How does an antibody grip a helical surface where greasy side chains lie among charged ones? It has to cover the former without stranding the latter away from water or a partner. The target here is a MerR family transcriptional regulator from Oenococcus sicerae, and the binder is an antibody Fv. All structures, and all verdicts on whether binding rises, falls or holds, come from computation rather than measurement.

Target sequence: MLSVKDVSKRLHLTAYTIRYYDDQGLFPNTSRDVNNQRQFAEDDLVWIHTIDCFRQAGMTVKELRHYTDLVQSGPSTQAERYQMILKLQKKAVSEMAAIQKRMIVINRKLAFYGQALTSDEKNQS

Starting binder: VH: QVQLQQSGPELVRPGASVKMSCKASGYTSRRLIMHWVKQRPGQALEWIGMISELFSINTLNQKFRGKATLNVDKSSNTAYMQLSSLTSEDSAVYYCARYGYDSVYWGQGTTLTVSS VL: DIQMTQSPASLSASVGETVTITCRASENIYNDLTWYQQKQGKSPQLLVYNADYLAEGVPSRFSGSGSGTQFSLKINSLQPEDFGGYFCQHDLLPPYTFGGGTKLEVK

Co-folded model of the target and the binder:
Amino acid sequence: MLSVKDVSKRLHLTAYTIRYYDDQGLFPNTSRDVNNQRQFAEDDLVWIHTIDCFRQAGMTVKELRHYTDLVQSGPSTQAERYQMILKLQKKAVSEMAAIQKRMIVINRKLAFYGQALTSDEKNQS
Amino acid sequence: QVQLQQSGPELVRPGASVKMSCKASGYTSRRLIMHWVKQRPGQALEWIGMISELFSINTLNQKFRGKATLNVDKSSNTAYMQLSSLTSEDSAVYYCARYGYDSVYWGQGTTLTVSS
Amino acid sequence: DIQMTQSPASLSASVGETVTITCRASENIYNDLTWYQQKQGKSPQLLVYNADYLAEGVPSRFSGSGSGTQFSLKINSLQPEDFGGYFCQHDLLPPYTFGGGTKLEVK
């Protein structure tokens, strides 16, 4: 069995993050040892990694809890899980568009100051 | 340690069916993610499909639809693959494999010979 | 389906040499590439996962590199135990196809 420290080293996640995910009900099979410390199976590494990836991709904790419940309900929920991922994709597309607009502003200012710097250099000759 | 023990070699006639097993052992093997792979002599590995208890999904390579059927028996921690309508093209070594986060465990292989 | 093209199909080398085996994916697989070693009559053994991470217990003379569609496995200073078969596999999305393999033989 793996400790929180072991999982933290293997997945490169902080112990805080692992405990937080577990406290939010995202790990359906976490057990405790005789000293009431969390213990994980080798198979939990894949699950924990998947949860963290979805979190980083923008799933909320509430959405992740729902996803976890759907997985535990069995294969019949695959279509609903697909729709959850599709919603996440649409959210990511919107965020990319927002970043593109931000880059337009940044690039205009770089051009503006770039021209000013070049003009100053030529006037000094 | 995760260990995968596959059933023994099979010699069968064309047209028959065969069912192979892959028993997982180890402290935490109750949530099986099991893949099946075919290797004909001197040829590359072919991915047949997988059954995942961890994510509650079952996926089969389209090439093996109608040929292979994957099942799991949770009480014995054993995955099964059935091959039907056997031909000489099905003669191969069949592996089960368990993919972990940073590891892959392979069974020893089951040799199937389809001979008239 | 994503196709994996592995080269060379066979390679002869001497102990102490450095060799490189390549895999090309028919479409972007990011870093989702795995390398295996397979000795004659044995099951495959993991060498490299996620393109460039060595599996536990694999000697540091092995290294993986690449991303996208082009990947390489390099073996520095070949040892007698390194001769055998080598395969790549992608794990982006099913079917998880394998490369055609490389037979590394002693010269």

Numbering is sequential along each chain. Binder residues are marked heavy or light; all others belong to the target.

Should heavy L54->P, S56->A and I57->M be prioritized? In this CDR-H2 loop, the leucine rests on V46 and W47, the serine hydrogen-bonds to the V71 backbone, and the isoleucine meets Q78. No, predicted binding falls. No reliable pose emerges, perhaps because proline constrains the loop and covers less hydrophobic surface.

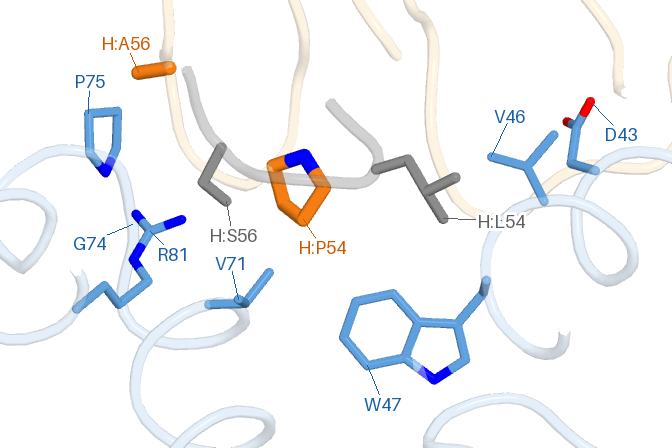
Heavy S56->A and L54->P are overlaid on the earlier pose near V46, W47 and V71, with old side chains gray, new ones orange and target residues blue. In every panel, a dashed line is a polar contact in that particular model; the text counts only contacts that most of the models share.

Do heavy R30->K, S56->A and I57->M bring stronger binding than the start? The arginine, in CDR-H1, only grazes D43. Yes, stronger binding is predicted, and all three carry forward. Heavy A56 trades the side-chain hydrogen bond for nonpolar contact with V71, heavy M57 still meets Q78, and heavy K30 has no lasting partner. These shared CDR-H2 mutations make proline the likely culprit in the previous step.

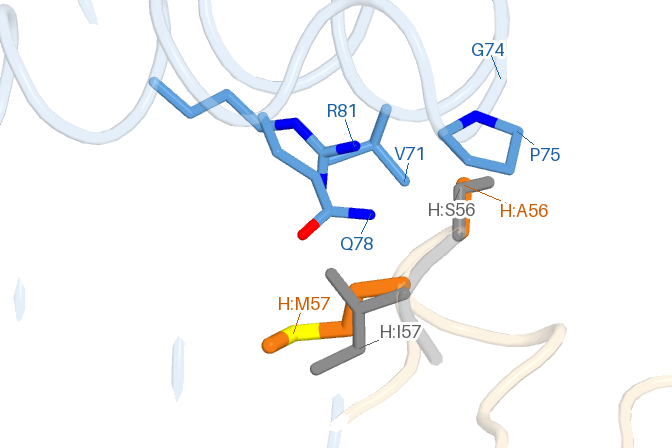
Heavy S56->A and I57->M appear with V71, G74, P75, Q78 and R81.

Will heavy R31->K, M57->N and R98->Y improve, impair or maintain binding? The old residues respectively touch N29, touch Q78 and, from CDR-H3, form a salt bridge with D43. They likely impair it severely. The complex cannot be placed reliably; tyrosine's inability to balance the charge of D43 is one plausible cause.

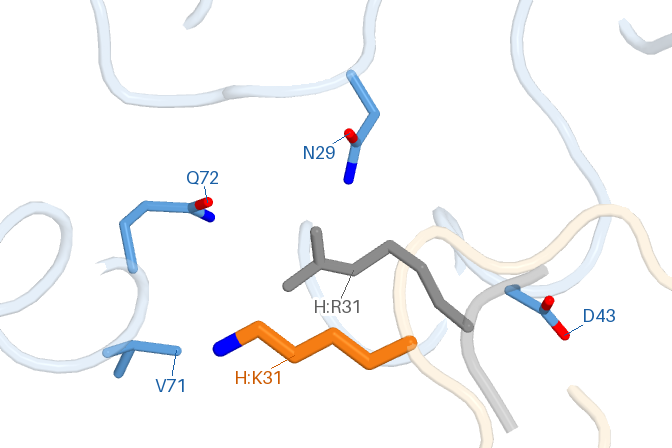
Heavy R31->K is overlaid on the earlier pose near N29 and D43.

Do heavy S29->D, F55->M and A56->Q deserve priority? The serine hydrogen-bonds to D43, the phenylalanine lies against V46, W47 and T50, and the alanine nestles by V71, G74 and P75. No, predicted binding drops steeply. No convincing pose remains. Aspartate may repel D43, methionine lacks a flat ring, and glutamine may crowd its site.

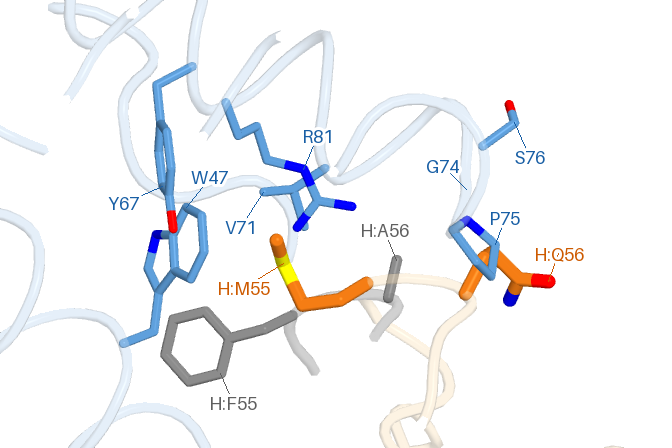
Heavy F55->M and A56->Q are overlaid on the earlier pose near W47, V71 and P75.

Do heavy R31->H, A56->S and N58->T strengthen binding? The outgoing residues touch N29, sit beside V71 and brush Q78, respectively. No, modelled binding weakens. Yet heavy H31 and K30 gain hydrogen bonds to N29, and heavy S56 regains its bond to V71. The contacts do not explain the loss, though extra hydrogen bonds need not pay when they replace bonds to water.

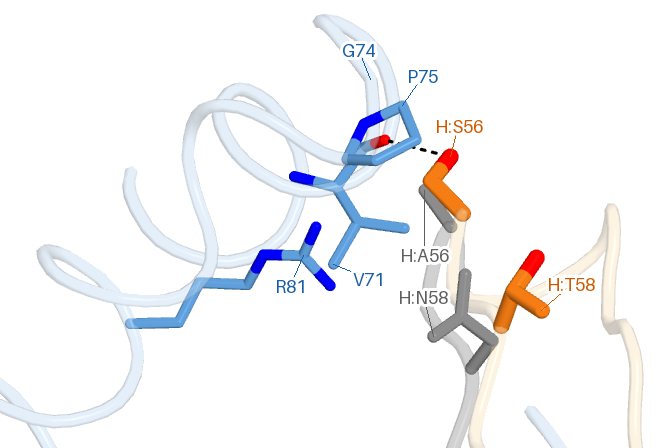
Heavy A56->S and N58->T are shown with V71, G74, P75 and R81.

What would you estimate for heavy R31->N and M34->I with light Y96->Q: improved, impaired or maintained binding? Only the arginine touches the target, at N29. Binding likely improves, and this becomes the running best. Heavy N31 hydrogen-bonds to N29, the other two make no stable contact, and heavy A56 loses P75. The amide pairing may help, but histidine also bonded there, and no mutation is tested alone.

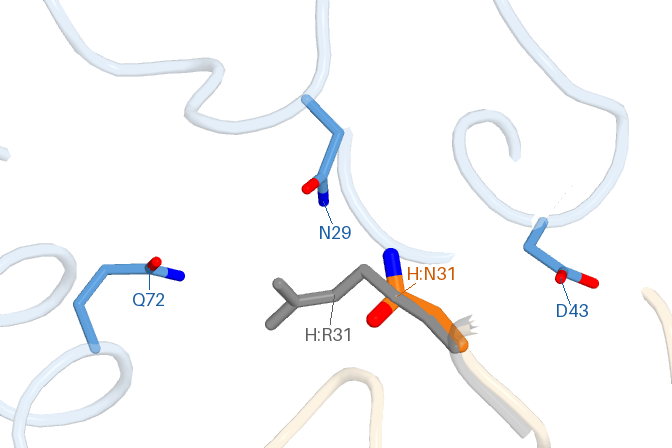
Heavy R31->N is shown with N29, D43 and Q72.

Are heavy N58->D, R98->Y and G100->E worth making? The asparagine skims Q78, the arginine pairs with D43, and the glycine skims V46. No, predicted binding falls sharply. There is no dependable pose. Removing a positive charge and adding acids probably suits the region around E42 and D43 poorly.

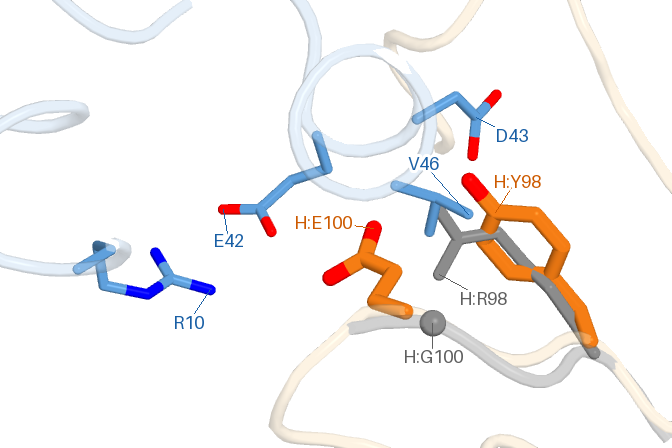
Heavy R98->Y and G100->E are overlaid on the earlier pose near E42, D43 and V46.

Do heavy T28->S, L54->T and F55->Y outdo the running best? The threonine has no regular partner, while the leucine and phenylalanine cover V46 and W47. No, binding is predicted to be far weaker. The pose becomes uncertain, possibly because both CDR-H2 replacements bring hydroxyls to a greasy patch.

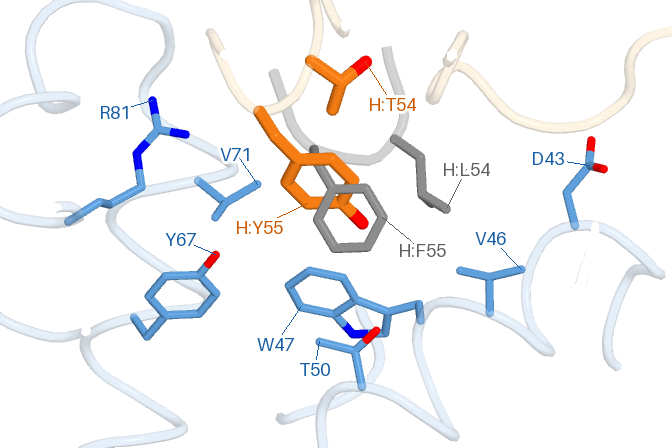
Heavy F55->Y and L54->T are shown with V46, W47, T50 and Y67.

Is binding improved, impaired or maintained by heavy T28->S, F55->W and G100->D? The phenylalanine spans V46, W47 and T50, the glycine grazes V46, and the threonine is free of the target. It is likely much impaired. Heavy W55 keeps W47 and T50 but loses V46, heavy D100 brushes acidic E42, and heavy N31 switches its hydrogen bonding from N29 to D43. An oversized ring and charge repulsion could both contribute.

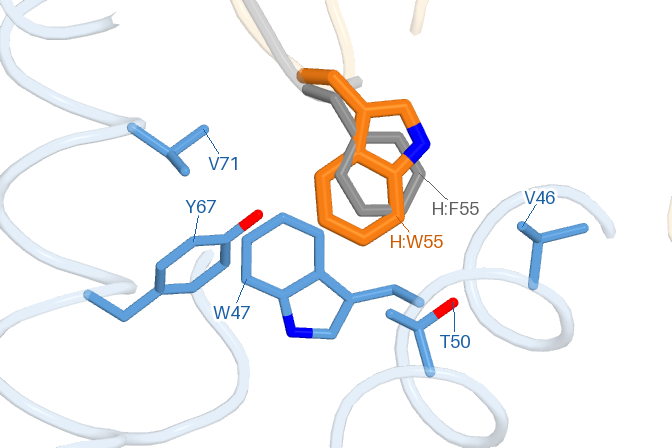
Heavy F55->W is shown with V46, W47, T50, Y67 and V71.

Should heavy F55->T, R98->Y and Y101->V go to the front of the queue? The phenylalanine and arginine contact the W47 patch and D43, while the CDR-H3 tyrosine lies against L11, L45 and H49. No, computed binding falls a long way. No trustworthy pose is found, as might follow from losing aromatic packing and a salt bridge together.

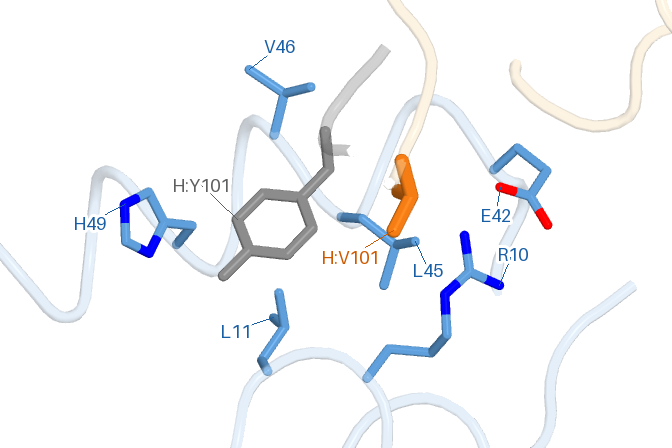
Heavy Y101->V is overlaid on the earlier pose near L11, L45 and H49.

Does heavy L32->M with light Y53->I and L93->V tighten binding? None of the old residues is in sustained contact with the target. Yes, tighter binding is predicted, and all three are kept. The only new contact is a faint one between heavy M32 and D43, too little to explain the gain; an indirect effect on loop shape is possible.

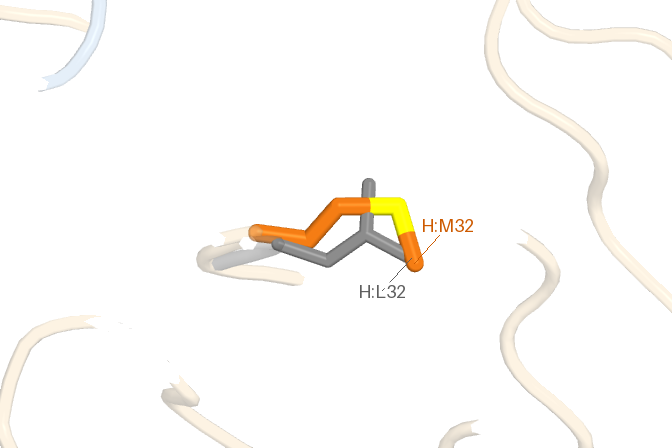
Heavy L32->M is shown with no target residue near enough to draw.

Would heavy N31->R, L54->T and F55->L raise, lower or preserve binding? The asparagine bonds to N29, and the other two cover V46 and W47. They likely lower it greatly. The binder finds no settled position, perhaps because smaller side chains leave the hydrophobic patch poorly filled.

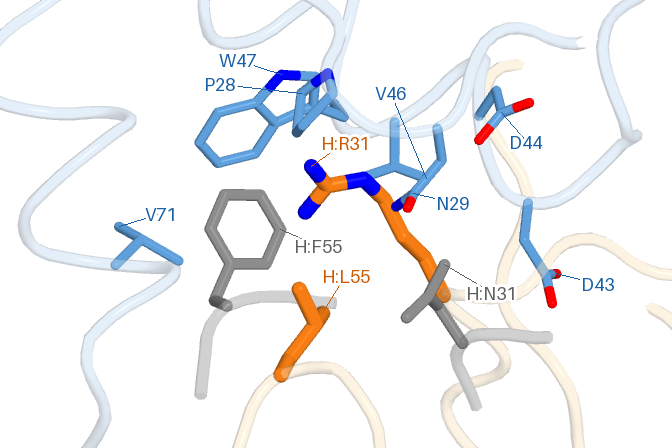
Heavy F55->L and N31->R are overlaid on the earlier pose near N29, V46 and W47.

Would you prioritize heavy S29->G, K30->M and F55->Y? The serine and lysine now just brush D43, and the phenylalanine still spans V46, W47 and T50. No, predicted binding plunges. The pose is unresolved. Tyrosine's hydroxyl is again suspect, though glycine's flexibility or the lost positive charge could also matter.

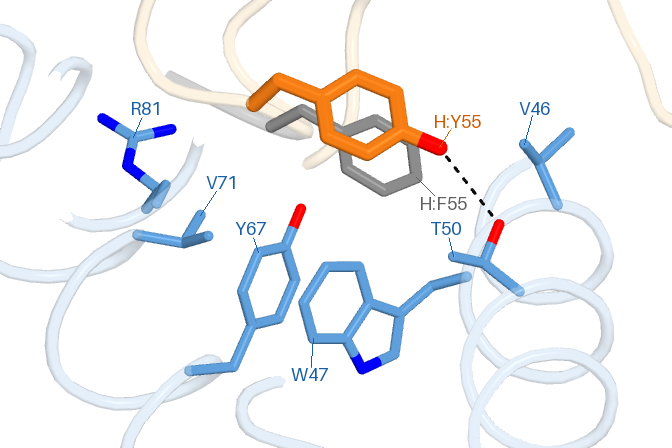
Heavy F55->Y is overlaid on the earlier pose near V46, W47 and T50.

Do heavy L54->W, R98->K and Y101->F bring stronger binding? The old residues engage V46 and W47, D43, and the L11 patch, respectively. No, modelled binding is far weaker. Heavy K98 keeps the salt bridge and heavy F101 keeps its neighbors, but heavy W54 leaves V46 and reaches P28 and V71. Heavy F55 loses V46 and T50, and heavy A56 loses V71, suggesting that tryptophan's bulk displaces the loop.

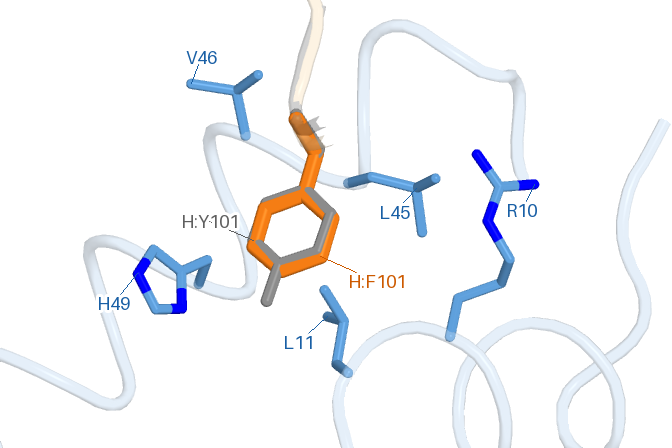
Heavy Y101->F is shown with R10, L11, L45, V46 and H49.

The best design overall comes from step eleven. It is predicted to bind far better than the start, with moderate confidence in its interface.

Final binder: VH: QVQLQQSGPELVRPGASVKMSCKASGYTSKNMIIHWVKQRPGQALEWIGMISELFAMNTLNQKFRGKATLNVDKSSNTAYMQLSSLTSEDSAVYYCARYGYDSVYWGQGTTLTVSS VL: DIQMTQSPASLSASVGETVTITCRASENIYNDLTWYQQKQGKSPQLLVYNADILAEGVPSRFSGSGSGTQFSLKINSLQPEDFGGYFCQHDLVPPQTFGGGTKLEVK

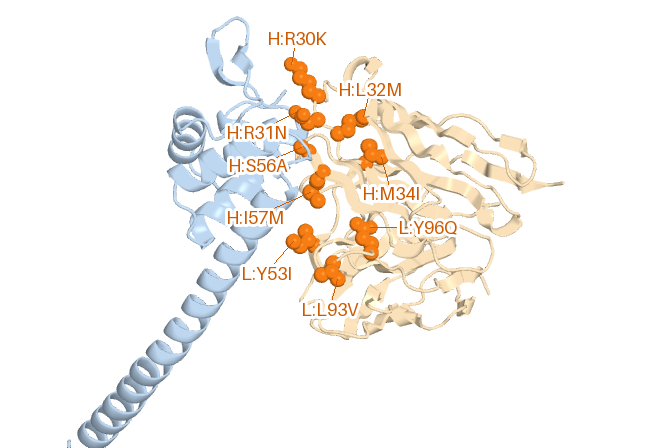
The final complex shows the target in pale blue, the binder in pale orange and side chains changed from the start as orange spheres.

What does this target want? The predictions favor heavy L54 and F55 as a closely fitted hydrophobic pair over V46 and W47, with the ring reaching T50. They favor small, nonpolar heavy A56 beside V71 and G74, backbone hydrogen bonds from heavy F55 and A56 to R81, and heavy M57 against Q78. Elsewhere they favor aromatic heavy Y101 against L11, L45 and H49, the amide of heavy N31 at N29, and salt bridges from heavy R98 to D43 and heavy D102 to R10, although heavy D102 also lies near like-charged E42.

They disfavor resizing or adding polarity to heavy L54 and F55, removing the charge of heavy R98, and adding acids near E42 and D43. Because mutations always come in groups, each preference remains an inference.